# Side-chain changes in a nanobody directed at an HPr domain

The site on the HPr domain-containing protein from a Planctomycetaceae bacterium posed a mixed chemical problem. Its exposed strands placed arginines beside hydrophobic side chains, with acidic and polar residues nearby, so a binder had to accommodate both charges while covering nonpolar surface. All structures here were computed, and every effect on binding is a prediction rather than a measurement.

Target sequence: MEPLPSTMFVKQETVCRRIVVVNMENGLHLVPCSRIAQTASKFECAIQITKDDNTVDAKNIFDLMTLNAVNGASLTIQAKGDGAEQLVAALVNLFDTNFAEE

Starting nanobody (VHH) sequence: DVQLVESGGGLVQPGGSLRLSCAYSGSFTGDYLMDWYRQAPGKERELVAGILRRIGGSADSTNYADSVKGRFTISRDSAKNTVYLQMNSLKPEDTAVYYCNADVVRGGRGYEYWGQGTQVTVSS

A model of the two together, with the target as the first chain:
């Protein structure tokens, strides 16, 4: 008789999430989506963005485009793992500055 | 200025229940996200449960950590400016300081606020 697993030790991961708003006339078009994906790809942690009930991998530019996030849309950003707080802060800054090139 | 005040913590036996409250000041007229985090001594802060309210949306969106699914329920009462965390079937592993966290949309921007925390102790 093989022993059953008696416990599952779940390793706690750092989780960070914030709400952000799209403040651009053309919405979250290709350029902002590219910048999100490029920024997120600098980090090893997992990162997702949700609009309404649609959740996508924020490291995938094409998935980001599928959000169809227009001007005024509210999005939830959530990261899990090492660097989660720093990644979320970086993305919040992109949204808060409306993806300005400065 | 928004302030969050947690209450409802305390000492409870394993298997017991507690209801935490997060009372917020001000009027949340836009979208907002209310999360409960917890932190045990020597451990990293953990997201426990969250509730997202959308203007013009149908139902609130809720989420839970795997470790609390089926035992904890998050809800809100906007008339009382309060978000609740009902914690059932409590285990010693649930012992932590529980923090309320709010992200409030105002003027086209999200603003983050934290409460000071309430202690939950689950012990025989």
């Amino acid at each position: 008789m093989e022993p059953l697993p008696s416990t599952m030790f779940v390793k706690q991961e750092t989780v960070c999430r914030r709400i952000v708003v799209v403040n651009m006339e053309n919405g979250l078009h290709l350029v902002p989506c590219s910048r999100i994906a490029q920024t997120a790809s600098k980090f090893e942690c997992a990162i997702q963005i949700t609009k309404d009930d649609n959740t996508v991998d924020a490291k995938n530019i094409f998935d980001l485009m599928t959000l169809n996030a227009v001007n005024g849309a509210s999005l939830t950003i959530q990261a899990k793992g090492d660097g989660a707080e720093q990644l979320v802060a970086a993305l919040v800054n992109l949204f808060d500055t409306n993806f300005a090139e400065e | 200025d928004v302030q969050l005040v947690e209450s409802g913590g305390g000492l409870v036996q394993p298997g017991g229940s507690l209801r935490l409250s997060c009372a917020y000041s001000g009027s949340f007229t836009g979208d907002y996200l209310m999360d409960w985090y917890r932190q045990a001594p020597g451990k990293e802060r953990e997201l426990v449960a969250g509730i997202l309210r959308r203007i013009g949306g149908s139902a609130d969106s809720t989420n839970y950590a795997d470790s609390v699914k089926g035992r904890f329920t998050i809800s809100r009462d906007s008339a009382k400016n309060t978000v609740y965390l009902q914690m059932n079937s409590l285990k010693p592993e649930d012992t932590a300081v529980y923090y309320c966290n709010a992200d409030v949309v105002r003027g086209g921007r999200g603003y983050e606020y934290w409460g000071q925390g309430t202690q939950v102790t689950v012990s025989s």

Numbering is sequential along each chain and follows no antibody scheme. Residues belong to the binder unless marked as the target's.

In the starting model, Asp35 formed a salt bridge with target Arg17, while Asp103 and Glu112 paired with target Arg18. Leu33 and Leu47 lay against target Arg17, and Val105 covered target Ile19 and Val21. Arg45 and Arg109 paired with target Glu85 and Asp96, respectively.

## Step 1: L52T, R54V, G110V, E112N

With L52T, R54V, G110V and E112N introduced, predicted affinity fell. Thr52 gained a hydrogen bond to target Arg17, and Val110 met target Ile19 and Val20. However, Val54 only grazed target Asp52, and the salt bridges from positions 112 and 109 to target Arg18 and Asp96 disappeared. These losses may have outweighed the gains, and the starting design was retained.

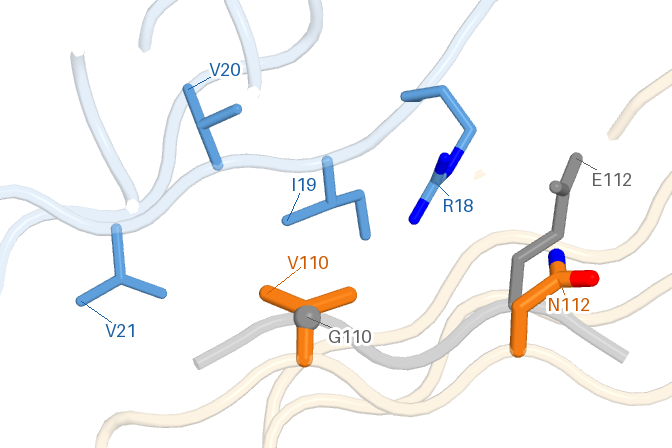
G110V and E112N are shown beside target Arg18, Ile19, Val20 and Val21, with old side chains gray, new ones orange and target residues blue. In every panel, a dashed line is a polar contact in that particular model; the text follows the consensus of the predictions, so the two can differ.

## Step 2: R54S

The R54S variant was predicted to bind worse and was dropped. In CDR2, Arg54 had rested against target Asp52, which the shorter serine scarcely reached, and Leu47 also lost its contact with target Arg17. In this version of the loop, arginine's length or positive charge probably helped engage the acidic residue.

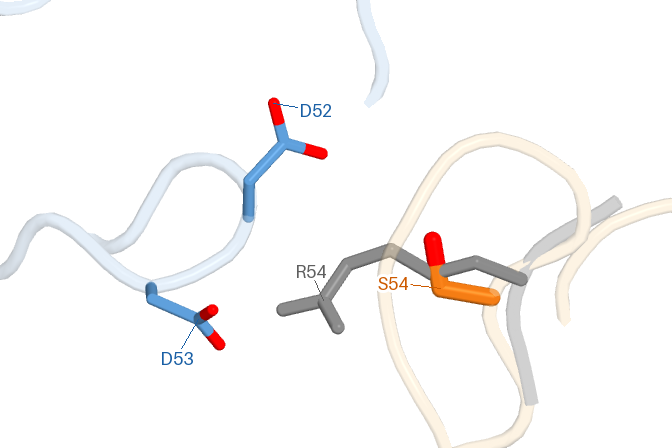
R54S is shown near target Asp52 and Asp53.

## Step 3: D31K, L52F, R54L, G108D

In silico, D31K, L52F, R54L and G108D together lowered affinity sharply. Asp31 and the Gly108 backbone had hydrogen-bonded to target Ser74 and Asn23, respectively, and Arg54 had contacted target Asp52. The variant could not be placed reliably on the target, so it was discarded with the cause unresolved.

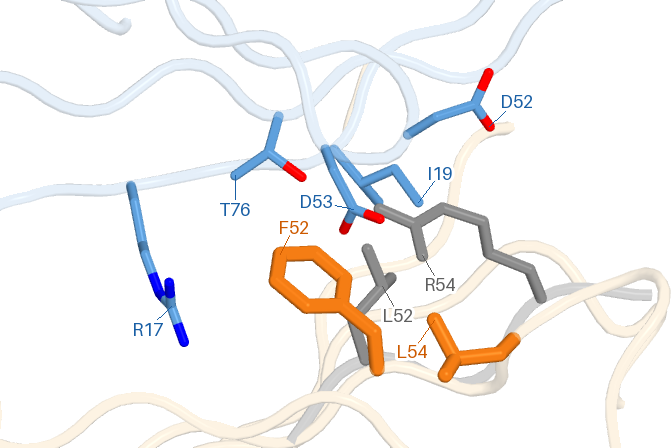
R54L and L52F are overlaid on the earlier pose near target Arg17, Ile19, Asp52 and Thr76.

## Step 4: L52T, G56S, G57L, G108R

The binder was changed by L52T, G56S, G57L and G108R, and predicted binding improved. In CDR2, Thr52 hydrogen-bonded to target Arg17, whereas leucine had only brushed the surface. Ser56 bonded to target Asp52 and Leu57 leaned against it, where neither glycine had made a steady contact. In CDR3, Arg108 kept the backbone bond to target Asn23 and added hydrogen bonds to target Asn23, Asn71 and the Val22 backbone.

Elsewhere, Leu33 gained contact with target Arg18 and Thr76, while Asn63 lost its bond to target Arg17. Replacing glycines with side chains able to reach the target's polar loops plausibly helped, although no change was isolated. All four were carried forward.

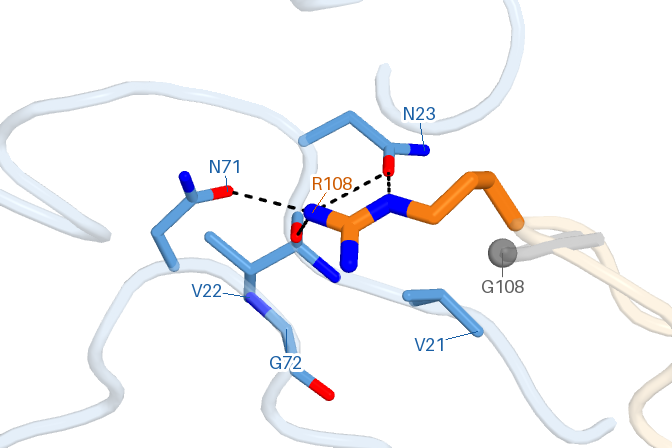
G108R is shown beside target Val22, Asn23 and Asn71.

## Step 5: G50R

Next to the best design so far, the G50R variant was predicted to bind far worse. Gly50 had been in marginal contact with target Arg17, and the variant gave no dependable complex. An arginine here probably crowded the interface and brought like charges together. Glycine was kept.

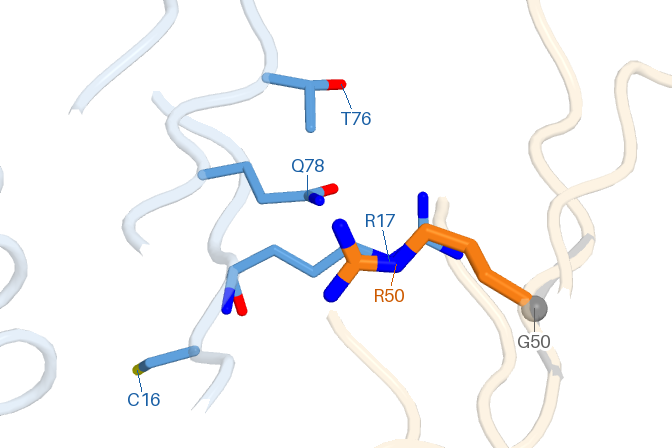
G50R is overlaid on the earlier pose near target Cys16, Arg17, Thr76 and Gln78.

## Step 6: L33F, D35R, S56E, R109N

The binder with L33F, D35R, S56E and R109N was a much weaker predicted hit and was rejected. Its position on the target was uncertain, but the earlier contacts suggested electrostatic causes. D35R reversed the charge paired with target Arg17, S56E put an acid beside target Asp52, and R109N removed the charge paired with target Asp96. Phenylalanine may also have crowded position 33.

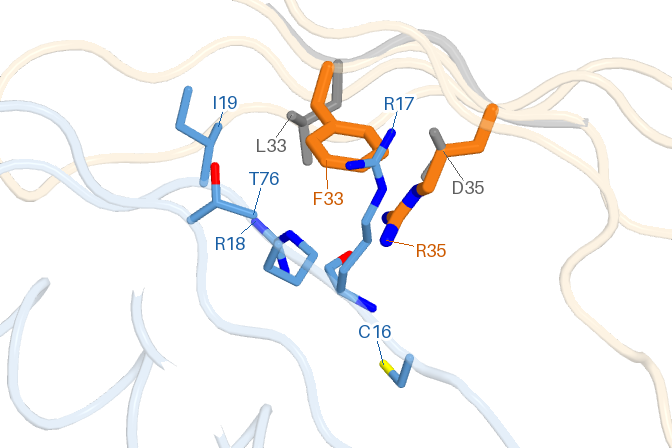
L33F and D35R are overlaid on the earlier pose beside target Arg17, Arg18, Ile19 and Thr76.

## Step 7: E112Q

With E112Q introduced, computed affinity rose. By this stage Glu112, in CDR3, lay against target Arg18 without its original salt bridge, and glutamine kept the same contact. The negative charge therefore seemed dispensable, although the contacts did not explain why the neutral amide did better. This variant became the best design so far.

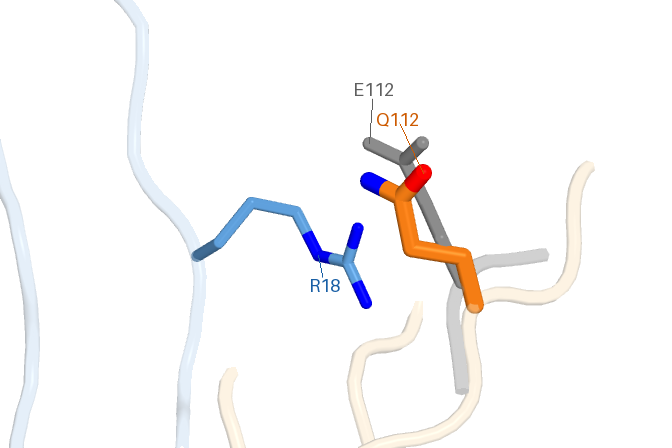
E112Q is shown next to target Arg18.

## Step 8: Y32I, L33N, S56W, L57K

The Y32I, L33N, S56W and L57K variant bound worse in the model and was set aside. Leu33 had spanned target Arg17, Arg18, Ile19 and Thr76, whereas asparagine kept only the Arg17 contact and a hydrogen bond to Thr76. Lys57 formed a salt bridge with target Asp53, but Trp56 lost the bond to target Asp52. The bonds from Thr52 to target Arg17 and from Arg108 to target Val22 also disappeared. Reduced nonpolar coverage and lost hydrogen bonds may both have contributed.

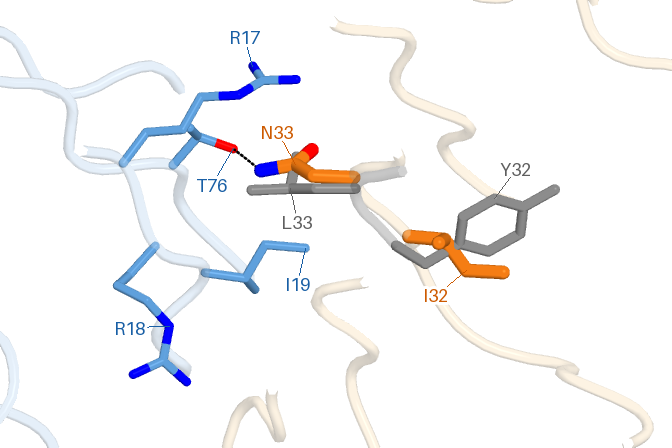
L33N and Y32I are shown with target Arg17, Arg18, Ile19 and Thr76.

## Step 9: L33W

In silico, L33W lowered affinity greatly. Tryptophan at this CDR1 position touched the same target residues as leucine, and only the bond from Arg108 to the backbone of target Val22 was lost. The contacts hardly accounted for so large an effect, though the bulky ring may have fitted poorly against the strand. Leucine stayed.

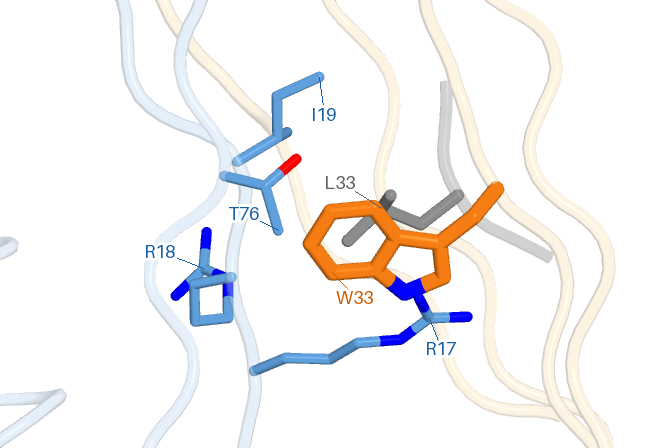
L33W is shown against target Arg17, Arg18, Ile19 and Thr76.

## Step 10: D31K, D103G, V105R, R109F

The binder was changed by D31K, D103G, V105R and R109F, and severe impairment of binding was predicted. No trustworthy arrangement emerged, and the set was dropped. Glycine removed the Asp103 side chain, which had engaged target Arg18 and the Ile19 backbone, while Arg105 brought charge to a position facing hydrophobic target Ile19 and Val21. The partners of target Ser74 and Asp96 were also replaced, leaving several possible causes.

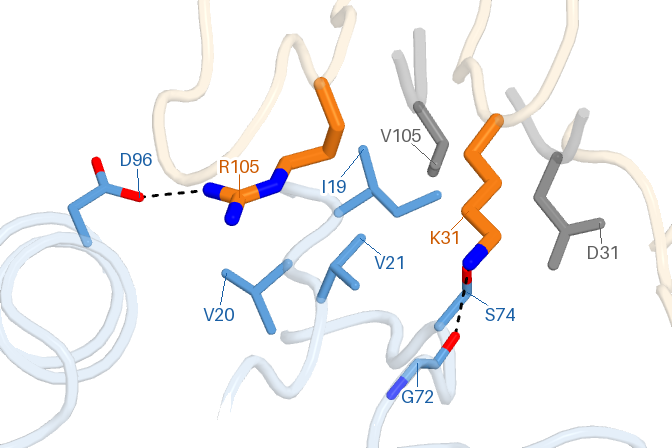
V105R and D31K are shown near target Ile19, Val21, Ser74 and Asp96.

## Step 11: F28I, L33A, T52V, V104I

Compared with the best design so far, the F28I, L33A, T52V and V104I variant was expected to bind far worse. Ala33 reached only target Ile19, and Val52, similar to threonine in shape but lacking its hydroxyl, lost the hydrogen bond to target Arg17. Neither new isoleucine made steady contact. Asn63 regained its bond to target Arg17, but Arg108 lost those to target Val22 and Asn71. Reduced contact at positions 33 and 52 offered a plausible explanation, and the variant was not kept.

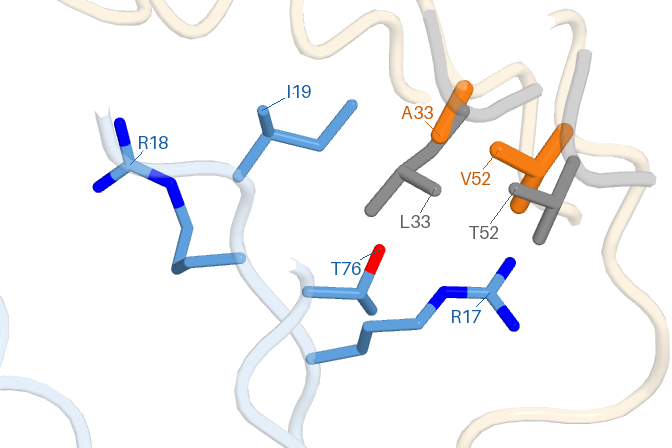
L33A and T52V are shown beside target Arg17, Arg18, Ile19 and Thr76.

## Step 12: L57Y, D103Y, R109F, Y111E

The binder with L57Y, D103Y, R109F and Y111E was a far weaker hit by prediction and was discarded. No binding mode could be assigned with confidence. Aromatic rings had replaced the charged partners of target Arg18 and Asp96, which may have been costly. Effects at position 57, beside target Asp52, and position 111, near target Arg18, could not be separated out.

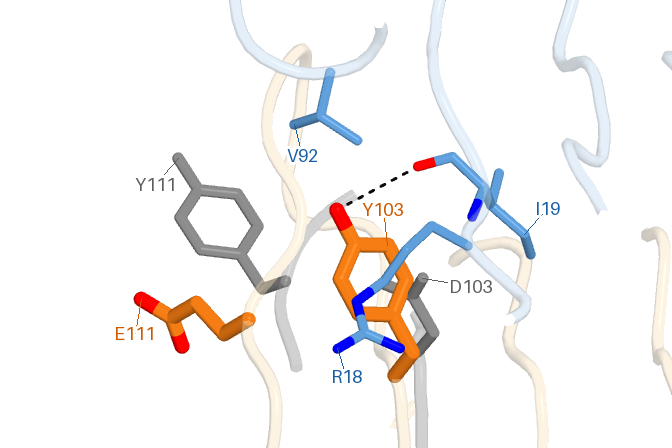
D103Y and Y111E are shown with target Arg18, Ile19 and Val92.

## Step 13: D31T, M34E, D103W, R108K

With D31T, M34E, D103W and R108K introduced, predicted affinity fell steeply. The modelled complex was unreliable, so only the earlier contacts offered clues. Tryptophan could not reproduce the salt bridge from Asp103 to target Arg18, and lysine lacked the broad guanidinium group available to Arg108 for bonding around target Asn23. None of these changes was adopted.

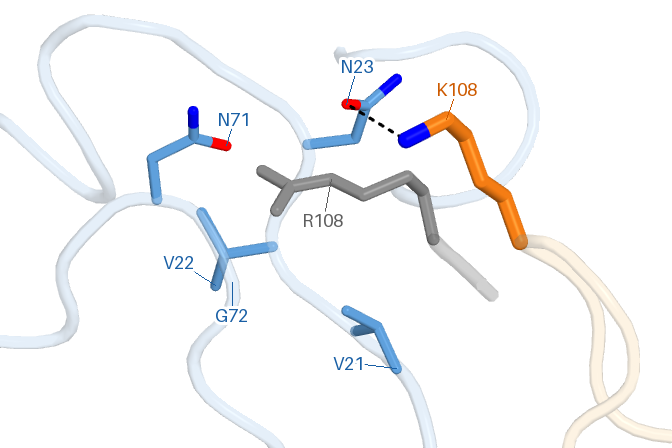
R108K is shown near target Val22, Asn23 and Asn71.

## Step 14: L33F, I51F, R54K, V105I

The L33F, I51F, R54K and V105I variant was predicted to bind much worse and was rejected. It had no well-defined placement. Beforehand, Leu33 and Val105 had flanked target Ile19, the Ile51 backbone had bonded to target Arg17, and Arg54 had bonded to target Thr76 and the Asp52 backbone. Each change preserved charge or hydrophobic character, so added bulk at positions 33, 51 and 105 was one possible cause.

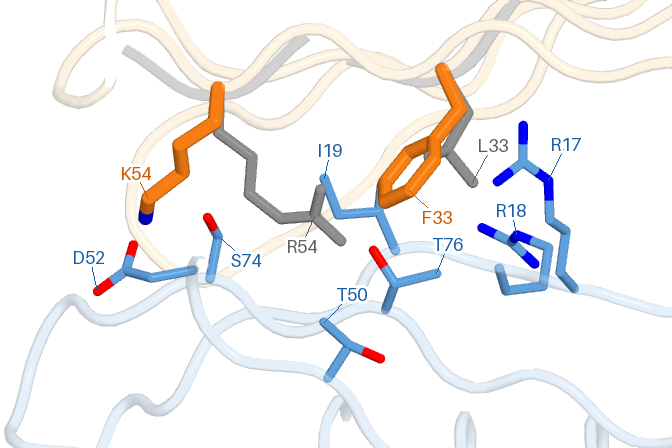
L33F and R54K are overlaid on the earlier pose near target Arg17, Ile19, Asp52 and Thr76.

## Step 15: F28I, M34L, R54S, S58P

In silico, F28I, M34L, R54S and S58P together raised affinity, and all were carried forward. Ser54 hydrogen-bonded to target Asp52, giving up arginine's broader contact there and its bond to target Thr76. Ile28, Leu34 and Pro58 made no steady contact. In the framework, Tyr37 and Leu47 gained hydrogen bonds to the backbones of target Arg17 and Val15, respectively, although Glu44 came close to the like charge of target Glu85.

R54S alone had been unfavorable in step 2. The since-altered CDR2, perhaps stiffened by proline, may have positioned serine better, or the accompanying changes may have offset its cost.

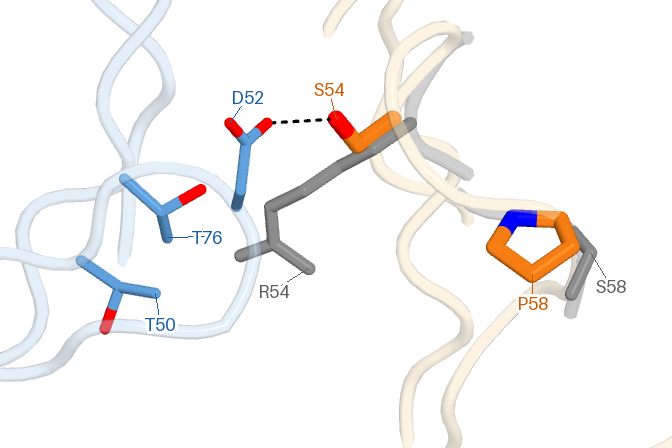
R54S and S58P are shown with target Thr50, Asp52 and Thr76.

## Step 16: Y32M, L57Y, V105E, Q112E

The binder was changed by Y32M, L57Y, V105E and Q112E, and a large loss of predicted binding followed. The variant yielded no credible complex and was dropped. Glu105 introduced a carboxylate where valine had covered target Ile19 and Val21, probably a costly place to bury charge, and Q112E undid the favorable change of step 7. The roles of Met32 and Tyr57 remained unclear.

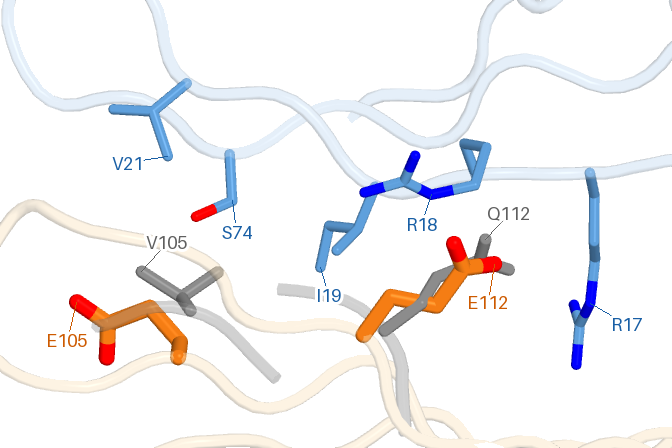
V105E and Q112E are overlaid on the earlier pose beside target Arg18, Ile19 and Val21.

## Step 17: D31Q, Y32L, I51V, S56T

Next to the best design so far, the D31Q, Y32L, I51V and S56T variant was computed to bind worse. Gln31 lay against target Ile19 and Ser74, but its hydrogen bond went to target Thr76 instead of Ser74. Thr56 gained a bond to target Asp52 as Ser54 lost its own, and contacts at positions 32 and 51 were unchanged. These exchanges did not clearly explain the decline, and the set was not retained.

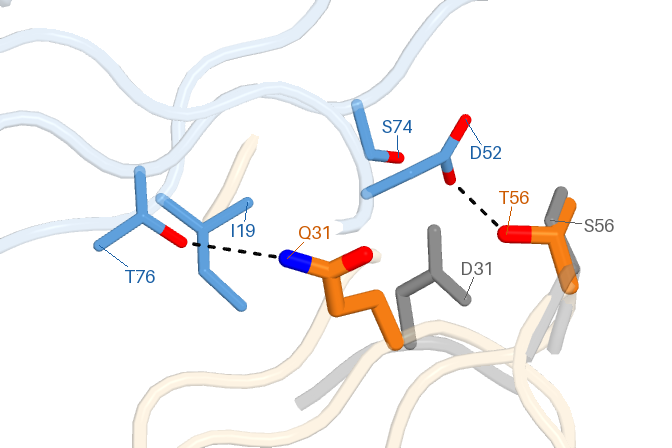
D31Q and S56T are shown near target Ile19, Asp52, Ser74 and Thr76.

## The resulting design

The best design overall came from step 15 and was predicted to bind far better than the start, with a confidently modelled interface. It combined L52T, G56S, G57L and G108R with E112Q and then F28I, M34L, R54S and S58P.

Final sequence: DVQLVESGGGLVQPGGSLRLSCAYSGSITGDYLLDWYRQAPGKERELVAGITRSISLPADSTNYADSVKGRFTISRDSAKNTVYLQMNSLKPEDTAVYYCNADVVRGRRGYQYWGQGTQVTVSS

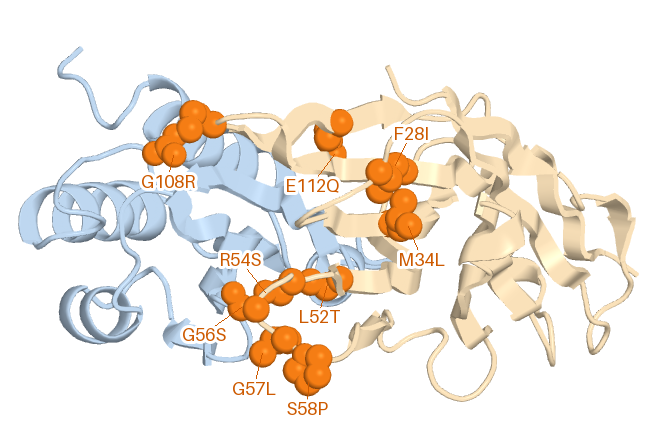
The whole final complex is shown with the target pale blue, the binder pale orange and side chains that differ from the start as orange spheres.

## What this target wants from a binder

The predictions favored acidic partners for the target's strand arginines, with Asp35 facing target Arg17 and Asp103 facing target Arg18. Beside these they favored modest aliphatic side chains, Leu33 and Val105, over target Ile19 and its neighbors. Positions 35, 103 and 105 were changed only in groups, so their importance was inferred. Single changes directly supported leucine over tryptophan at 33, glycine over arginine at 50, and glutamine over glutamate at 112.

Around this core, the favored designs supplied hydrogen bonds from Asp31 to target Ser74, from Thr52 to target Arg17, and from Arg108 to target Asn23. They met target Asp52 with Leu57 and a CDR2 serine, although the preference at position 54 appeared to depend on context. Framework Tyr37 and Leu47 engaged the strand backbone, while Arg45 and Arg109 faced target Glu85 and Asp96.

The predictions argued against positive charge next to target Arg17, loss of the acid at 103, charge of either sign at 105, and aromatic, polar or very small replacements for Leu33.